The target is a HopJ type III effector protein from Bacteroidota.

Target sequence: MNKEIKSFQDFIAFIDENYHFTPTAFKNGNHFNQAGENNGSCKVFAYAKQEQLSQKDTLELFGQYFQDVQNTPEGTDHQNIRNFMIFGWDGIQFERVALVKK

Starting minibinder sequence: NYSEEFMRAVYGVFFLIMRFELDSPRLNELIKQFKEQFSKDPEKAKKIFEEIRALVKELGKPKIEASGETGDLALLSN

Co-folded model of the target and the binder:
């Protein structure tokens, strides 16, 4: 039993069980996500914003994808993670509410 | 308009800031200015980034050397 480690899949399952999700457009620094695009990132940022998580705690919700970024610091994949590392919460802007608790 | 090469350098330097928890009043001010200029004035943002990189090299060198991670130092040279 993995008591201290939460995967990105575990987070998504938690969200899908406990929230009504509406695909929502959002800005992340200079990266714009259309509604339905990058729904995993949409869920992480919407949840973390509502829960007032720090930048670091929010990044941890990405699980193995945050690990991938840490292992490839100059990579250009996972733009939502890499941009959030630069711009933090100041760069996040949702067009509407993406998550409503069940 | 930023080249892929420039963005790789930006990602690398900001990774080091987070990894080694680099924090100073000057660094925080430069980061704020960089973020403000990033979409407005790319040439000014690039100049500010070079100041960030230089300061990260100064602040980070002792911590990076203590960690033994020679690959992390390479992020500051490009």
């Amino acid at each position: 039993m993995n008591k201290e480690i939460k995967s990105f899949q575990d987070f998504i399952a938690f969200i899908d069980e406990n929230y009504h999700f509406t695909p929502t457009a959002f800005k992340n620094g200079n990266h714009f996500n259309q509604a339905g695009e990058n729904n995993g990132s949409c869920k992480v940022f919407a949840y973390a914003k509502q829960e007032q998580l720090s930048q670091k705690d929010t990044l941890e919700l990405f699980g193995q994808y945050f690990q991938d970024v840490q292992n490839t610091p100059e990579g250009t994949d996972h733009q939502n993670i890499r941009n959030f590392m630069i711009f933090g919460w100041d760069g996040i802007q949702f067009e509407r509410v993406a998550l409503v608790k069940k | 308009n930023y080249s892929e090469e420039f963005m790789r350098a930006v990602y690398g330097v900001f990774f080091l800031i987070m990894r080694f928890e680099l924090d100073s009043p000057r660094l925080n001010e430069l980061i704020k200015q960089f973020k403000e200029q990033f979409s407005k004035d790319p040439e000014k943002a690039k100049k500010i980034f070079e100041e960030i990189r230089a300061l990260v090299k100064e602040l980070g060198k002792p911590k990076i050397e203590a960690s033994g991670e020679t690959g992390d130092l390479a992020l500051l040279s490009n």

Nothing here was measured experimentally; all structures and binding effects are computational predictions.

Q: Is the binder substitution F15I an upgrade?

A: Yes, a predicted upgrade. On the binder's first helix, Phe15 lies against target Gln70, Pro73 and Met85. Isoleucine keeps Pro73 and Met85 and trades Gln70 for Val69, while binder Met18 gains target Lys56 and Phe66. The smaller, branched side chain may let the helix settle more snugly on this largely nonpolar patch. This variant becomes the parent sequence, on which further substitutions are made.

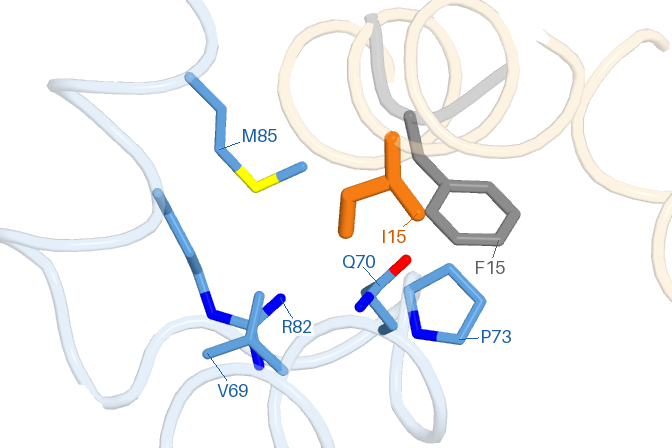
F15I, with the old side chain gray, the new one orange, and target Val69, Gln70, Pro73, Arg82 and Met85 blue. Only one of the repeated predictions is pictured each time, with dashes for its possible hydrogen bonds; the text follows the consensus of the predictions, so the two can differ.

Q: Is the variant with I15Y and G60A worse at binding than the parent sequence?

A: No, they are predicted to be comparable. Tyr15 restores the contacts of the original phenylalanine, and binder Glu4 gains target Thr76, but binder Met18 loses target Lys56. Position 60, on the binder's third helix, has no lasting contact either way. The gains and losses may cancel, and the parent sequence stays.

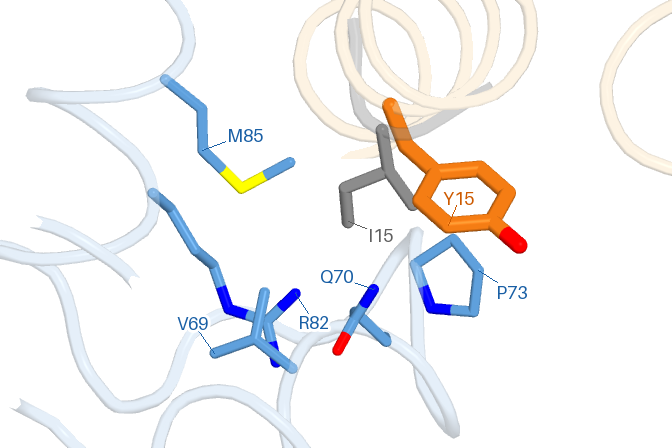
I15Y beside target Val69, Gln70, Pro73 and Met85.

Q: Do V10L and K35Y strengthen how the binder holds onto the target?

A: No, predicted binding gets much weaker. Binder Leu10 touches target Ile86 as valine does. On the second helix, binder Lys35 rests against target Phe87, hydrogen-bonds to its backbone and forms a salt bridge with target Asp90; tyrosine keeps only the packing. Losing those polar bonds is a plausible cause, though neither substitution is tested alone. Both are dropped.

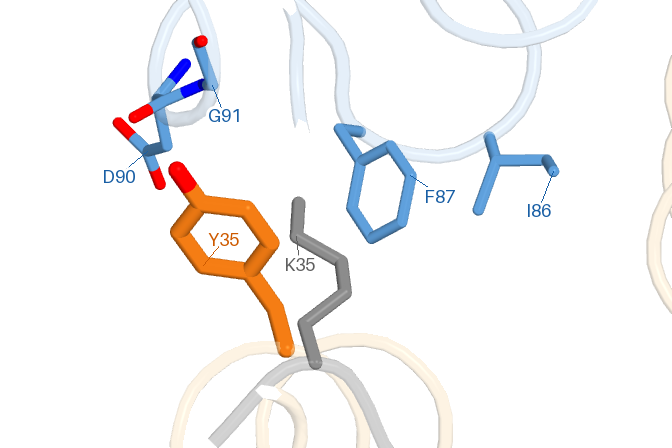
K35Y near target Ile86, Phe87 and Asp90.

Q: F14M would impair recognition of the target. True?

A: True, recognition is predicted to suffer badly. Methionine still meets target Ile86 from the first helix, as Phe14 does, but binder Met18 loses target Lys56 and Phe66. The rigid ring may brace the helix in a way that a flexible chain cannot. Phe14 stays.

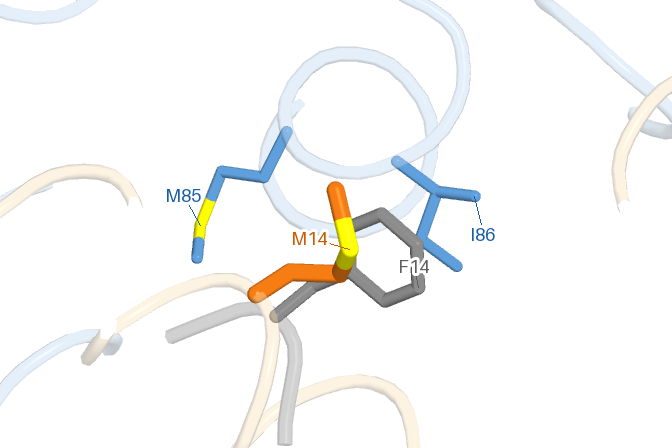
F14M beside target Met85 and Ile86.

Q: Is the variant with F14Q and F38I worth pursuing for binding?

A: No, it is expected to bind far worse. In the parent sequence, Phe14 covers target Ile86, and Phe38, on the second helix, lies against target Asn30 and Phe87. With both rings replaced, the binder cannot be placed reliably, so there are no new contacts to interpret.

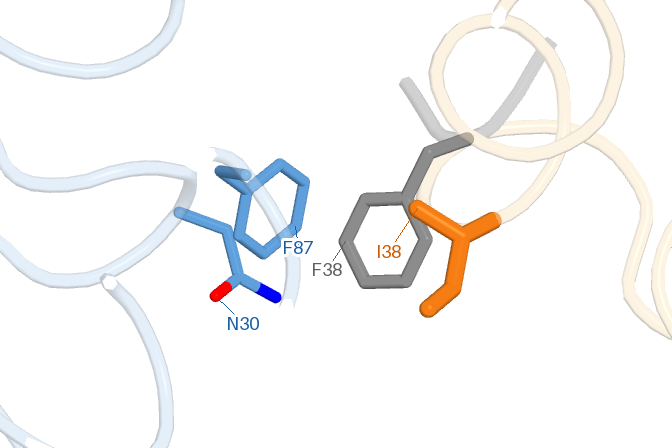
F38I with target Asn30 and Phe87.

Q: Give me a call on F14L: keep, cut, or indifferent?

A: Cut; predicted binding worsens sharply. Leucine gives up target Ile86 and only grazes Met85, while binder Arg8 stops packing against target Glu74. Together with F14M, this suggests that being hydrophobic is not enough here, and that the ring's size and flat shape matter.

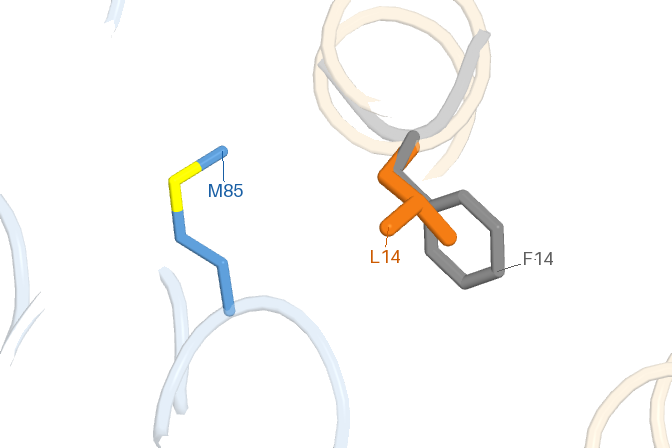
F14L near target Met85, with the old binder laid onto the new pose.

Q: Is R19A with F38I an upgrade?

A: No, a large predicted downgrade. Binder Arg19, on the first helix, only brushes target Gln70, whereas binder Phe38 sits against target Asn30 and Phe87. The variant yields no trustworthy bound structure. The lost ring is the likelier cause, but this pair cannot establish that, and both substitutions are discarded.

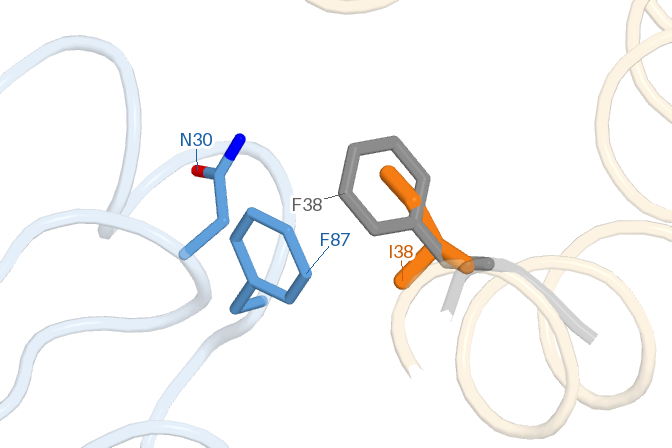
F38I alongside target Asn30 and Phe87.

Q: Is the variant with F14I and F38Q worse at binding than the parent sequence?

A: Yes, far worse in the prediction. The binder gives up the rings that meet target Ile86, Asn30 and Phe87, and its placement becomes uncertain. Smaller side chains presumably cannot cover the same surface, so the parent sequence stands.

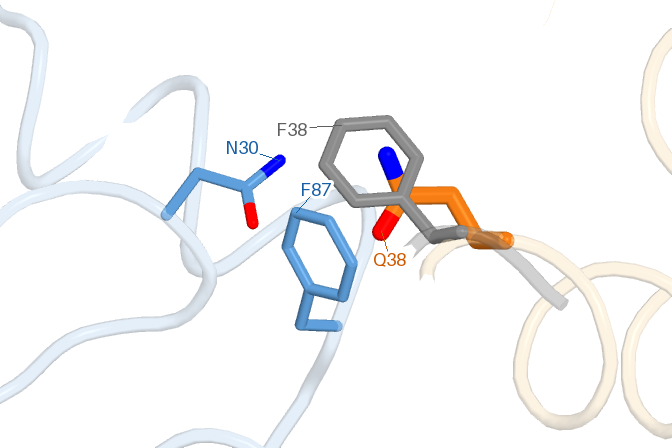
F38Q with target Asn30 and Phe87.

Q: Do F14M and L75V strengthen the binder's hold?

A: No, computed binding gets weaker. Met14 leaves target Ile86 and just reaches Met85, while shortening Leu75, on the binder's fourth helix, removes its contact with target Pro73. The binder shifts: its Val10 loses target Ile86, its Tyr11 loses a hydrogen bond to target Asn83, and its Glu4 approaches the like-charged target Glu74. The contacts do not explain why this costs less than F14M alone. Neither substitution is kept.

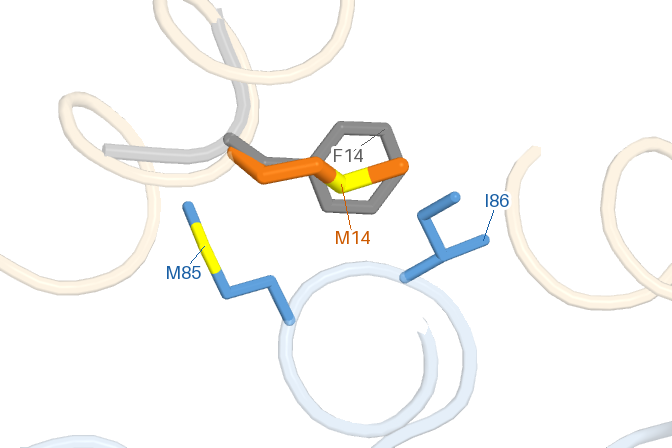
F14M near target Met85 and Ile86, with the old binder laid onto the new pose.

Q: I15Y with M18Y would impair recognition of the target. True?

A: Not true; recognition is predicted to improve. On the first helix, Tyr18 meets the same target residues as methionine: Gln55, Lys56, Leu59, Phe66 and Met85. Binder Tyr15 keeps target Pro73 and exchanges Val69 and Met85 for Gln70, while binder Tyr11 loses its hydrogen bond to target Asn83. A broad ring with a polar tip may fill the site around position 18 more fully. The earlier neutral variant containing I15Y points that way, but M18Y is not tested alone and the tyrosines may cooperate. Both enter the parent sequence.

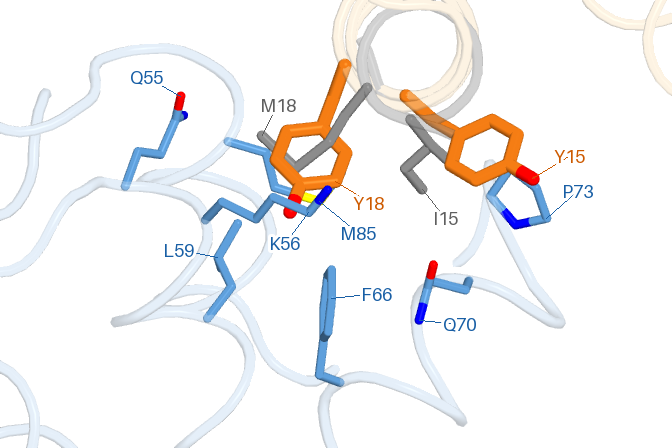
M18Y and I15Y among target Gln55, Lys56, Leu59, Phe66, Gln70, Pro73 and Met85.

Q: Is the variant with R8L and Y15W worth pursuing for binding?

A: No, it is modelled to bind far worse. Binder Arg8, on the first helix, lies along target Glu74 and Thr76 and hydrogen-bonds to the Glu74 backbone; leucine retains only Thr76. Binder Trp15 adds packing on target Val69 and hydrogen bonds to the backbones of Val69 and Gln70, while binder Tyr11 loses target Thr76. A looser grip on that loop may outweigh the new bonds, although the tryptophan's bulk could also be responsible.

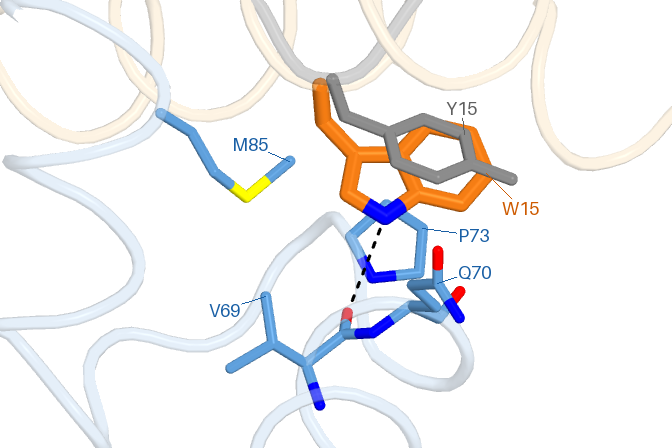
Y15W beside target Val69, Gln70, Pro73 and Met85.

Q: Give me a call on K35R with N78R: keep, cut, or indifferent?

A: Indifferent; predicted binding is flat. Arg35 still rests on target Phe87, with its hydrogen bond moving from the backbone of Phe87 to that of Ile86. At the binder's tail, Arg78 forms a salt bridge with target Glu74 where asparagine has no steady partner. Such a bridge may earn little because water competes for both charges. The parent sequence stays.

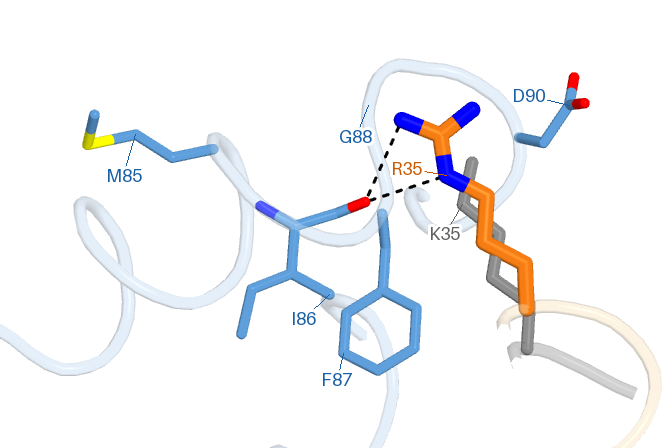
K35R near target Ile86, Phe87 and Asp90.

Q: Is Y18R with Q37N an upgrade?

A: No, more of a predicted sidegrade, and it is not adopted. Arg18 keeps target Gln55 and Met85, loses Lys56, Leu59 and Phe66, and adds hydrogen bonds to the backbones of Met85 and Ile86. Those bonds may repay the lost packing. Position 37, on the binder's second helix, has no persistent contact before or after.

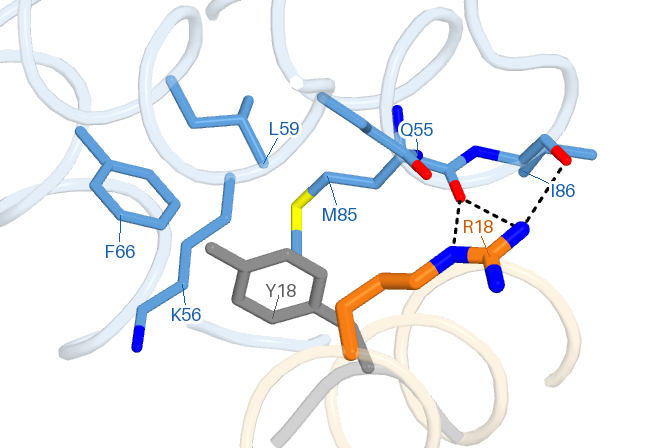
Y18R among target Gln55, Leu59, Phe66, Met85 and Ile86.

Q: Is the L59E variant worse at binding than the parent sequence?

A: No, their computed binding is comparable. The binder's own Leu59 is on the third helix, and neither it nor glutamate steadily touches the target, which probably explains why the new charge matters little. Leucine stays.

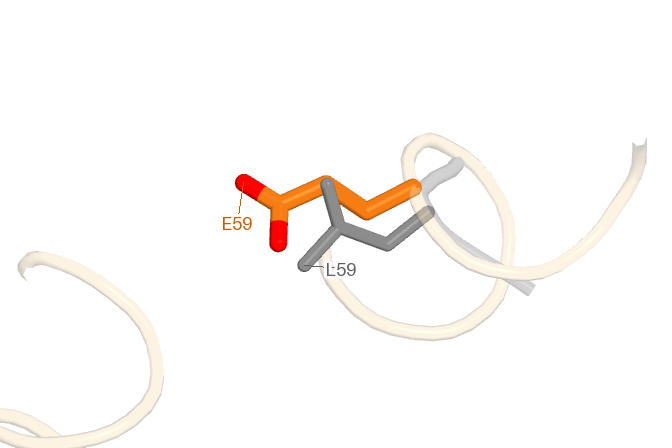
L59E on the binder, with no target residue close enough to draw.

Q: Does Y18W strengthen how the binder holds onto the target?

A: No, predicted binding stays roughly where it is. Tryptophan keeps the nonpolar target residues Leu59, Phe66 and Met85, and swaps Gln55 and Lys56 for Gln70. The site appears to accept either large ring, and Tyr18 remains in the parent sequence.

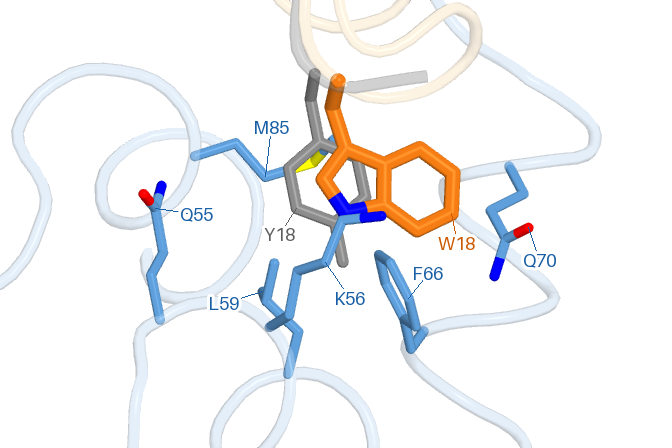
Y18W among target Gln55, Lys56, Leu59, Phe66, Gln70 and Met85.

Q: F38Q would impair recognition of the target. True?

A: True, the prediction is for poorer recognition. Glutamine still reaches target Phe87 but loses Asn30, and a restored hydrogen bond from binder Tyr11 to target Asn83 does not make up the difference. This variant isolates binder position 38, and suggests that a flexible amide suits the target's ring less well than another ring does. Phe38 is retained.

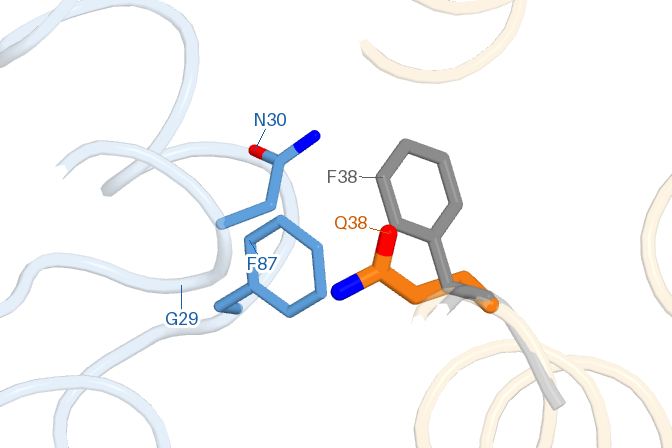
F38Q beside target Gly29, Asn30 and Phe87.

Q: Is the variant with E4N and Y18E worth pursuing for binding?

A: No, its expected binding is far worse. Early in the first helix, Asn4 loses the glutamate's contact with target Thr76. Binder Glu18 keeps only target Leu59 and Met85, and binder Arg8 loses its hydrogen bond to target Glu74. Pressing a short, acidic side chain against nonpolar residues is probably costly, though E4N may share the blame.

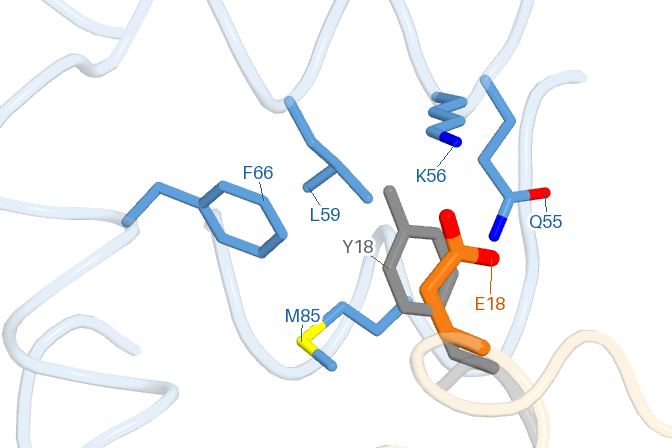
Y18E among target Gln55, Lys56, Leu59, Phe66 and Met85.

Q: Give me a call on N78K: keep, cut, or indifferent?

A: Indifferent; modelled binding is flat. Neither asparagine nor lysine at the binder's tail holds a contact with the target, so the added charge seems to have little to act on. The parent sequence is unchanged.

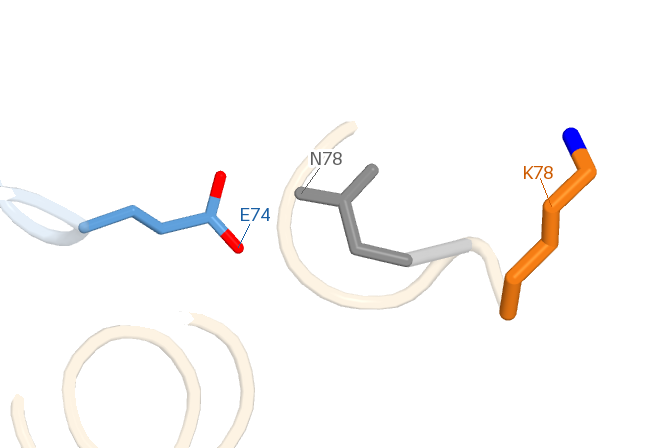
N78K with target Glu74.

Q: Is R8H with K35V an upgrade?

A: No, a steep predicted downgrade. His8 preserves the arginine's contacts with target Glu74 and Thr76, including the backbone hydrogen bond. Binder Val35 touches target Phe87, but its side chain cannot hydrogen-bond to the backbone there. That loss echoes the variant containing K35Y and is a reasonable suspect, though histidine also carries less positive charge than arginine. Both substitutions are rejected.

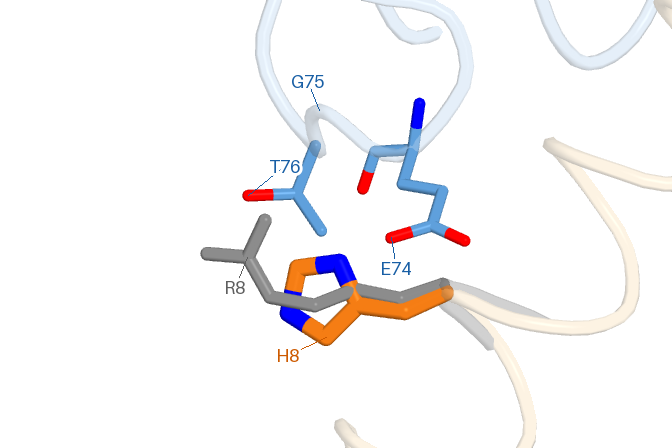
R8H beside target Glu74, Gly75 and Thr76.

The best design overall differs from the start by F15Y and M18Y, reached by way of F15I. It is predicted to bind far better than the starting design, and its interface is modelled with confidence.

Final sequence: NYSEEFMRAVYGVFYLIYRFELDSPRLNELIKQFKEQFSKDPEKAKKIFEEIRALVKELGKPKIEASGETGDLALLSN

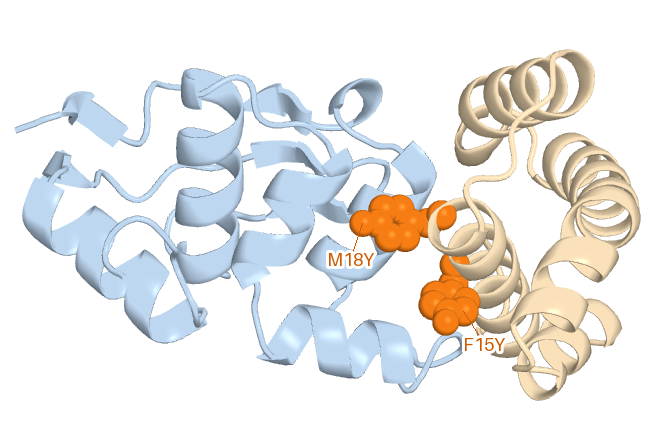
The whole final complex, with the target pale blue, the binder pale orange and the side chains that differ from the start as orange spheres.

The predictions favor a binder whose first helix carries most of the interface. Binder Phe14, Val10 and Tyr11 gather around target Ile86, and position 14 appears to need its ring, since even leucine and methionine fall far short. Binder position 18 suits a large side chain over target Leu59, Phe66 and Met85: tyrosine and tryptophan serve alike, and arginine seems to compensate through backbone hydrogen bonds. Binder position 15, against target Pro73, does well as isoleucine alongside Met18 or as tyrosine alongside Tyr18.

Around this core, the predictions favor binder Phe38 against target Asn30 and Phe87, and long, positively charged hydrogen-bond donors that reach the target's backbone: arginine at binder position 8, and lysine or arginine at 35. The case for those donors rests on paired substitutions and is less certain. Changes at binder positions 37, 59, 60 and 78 show no predicted benefit. The changes to avoid are replacing the rings at binder positions 14 and 38 and, more tentatively, putting an acid at 18 or giving up the long basic side chains at 8 and 35.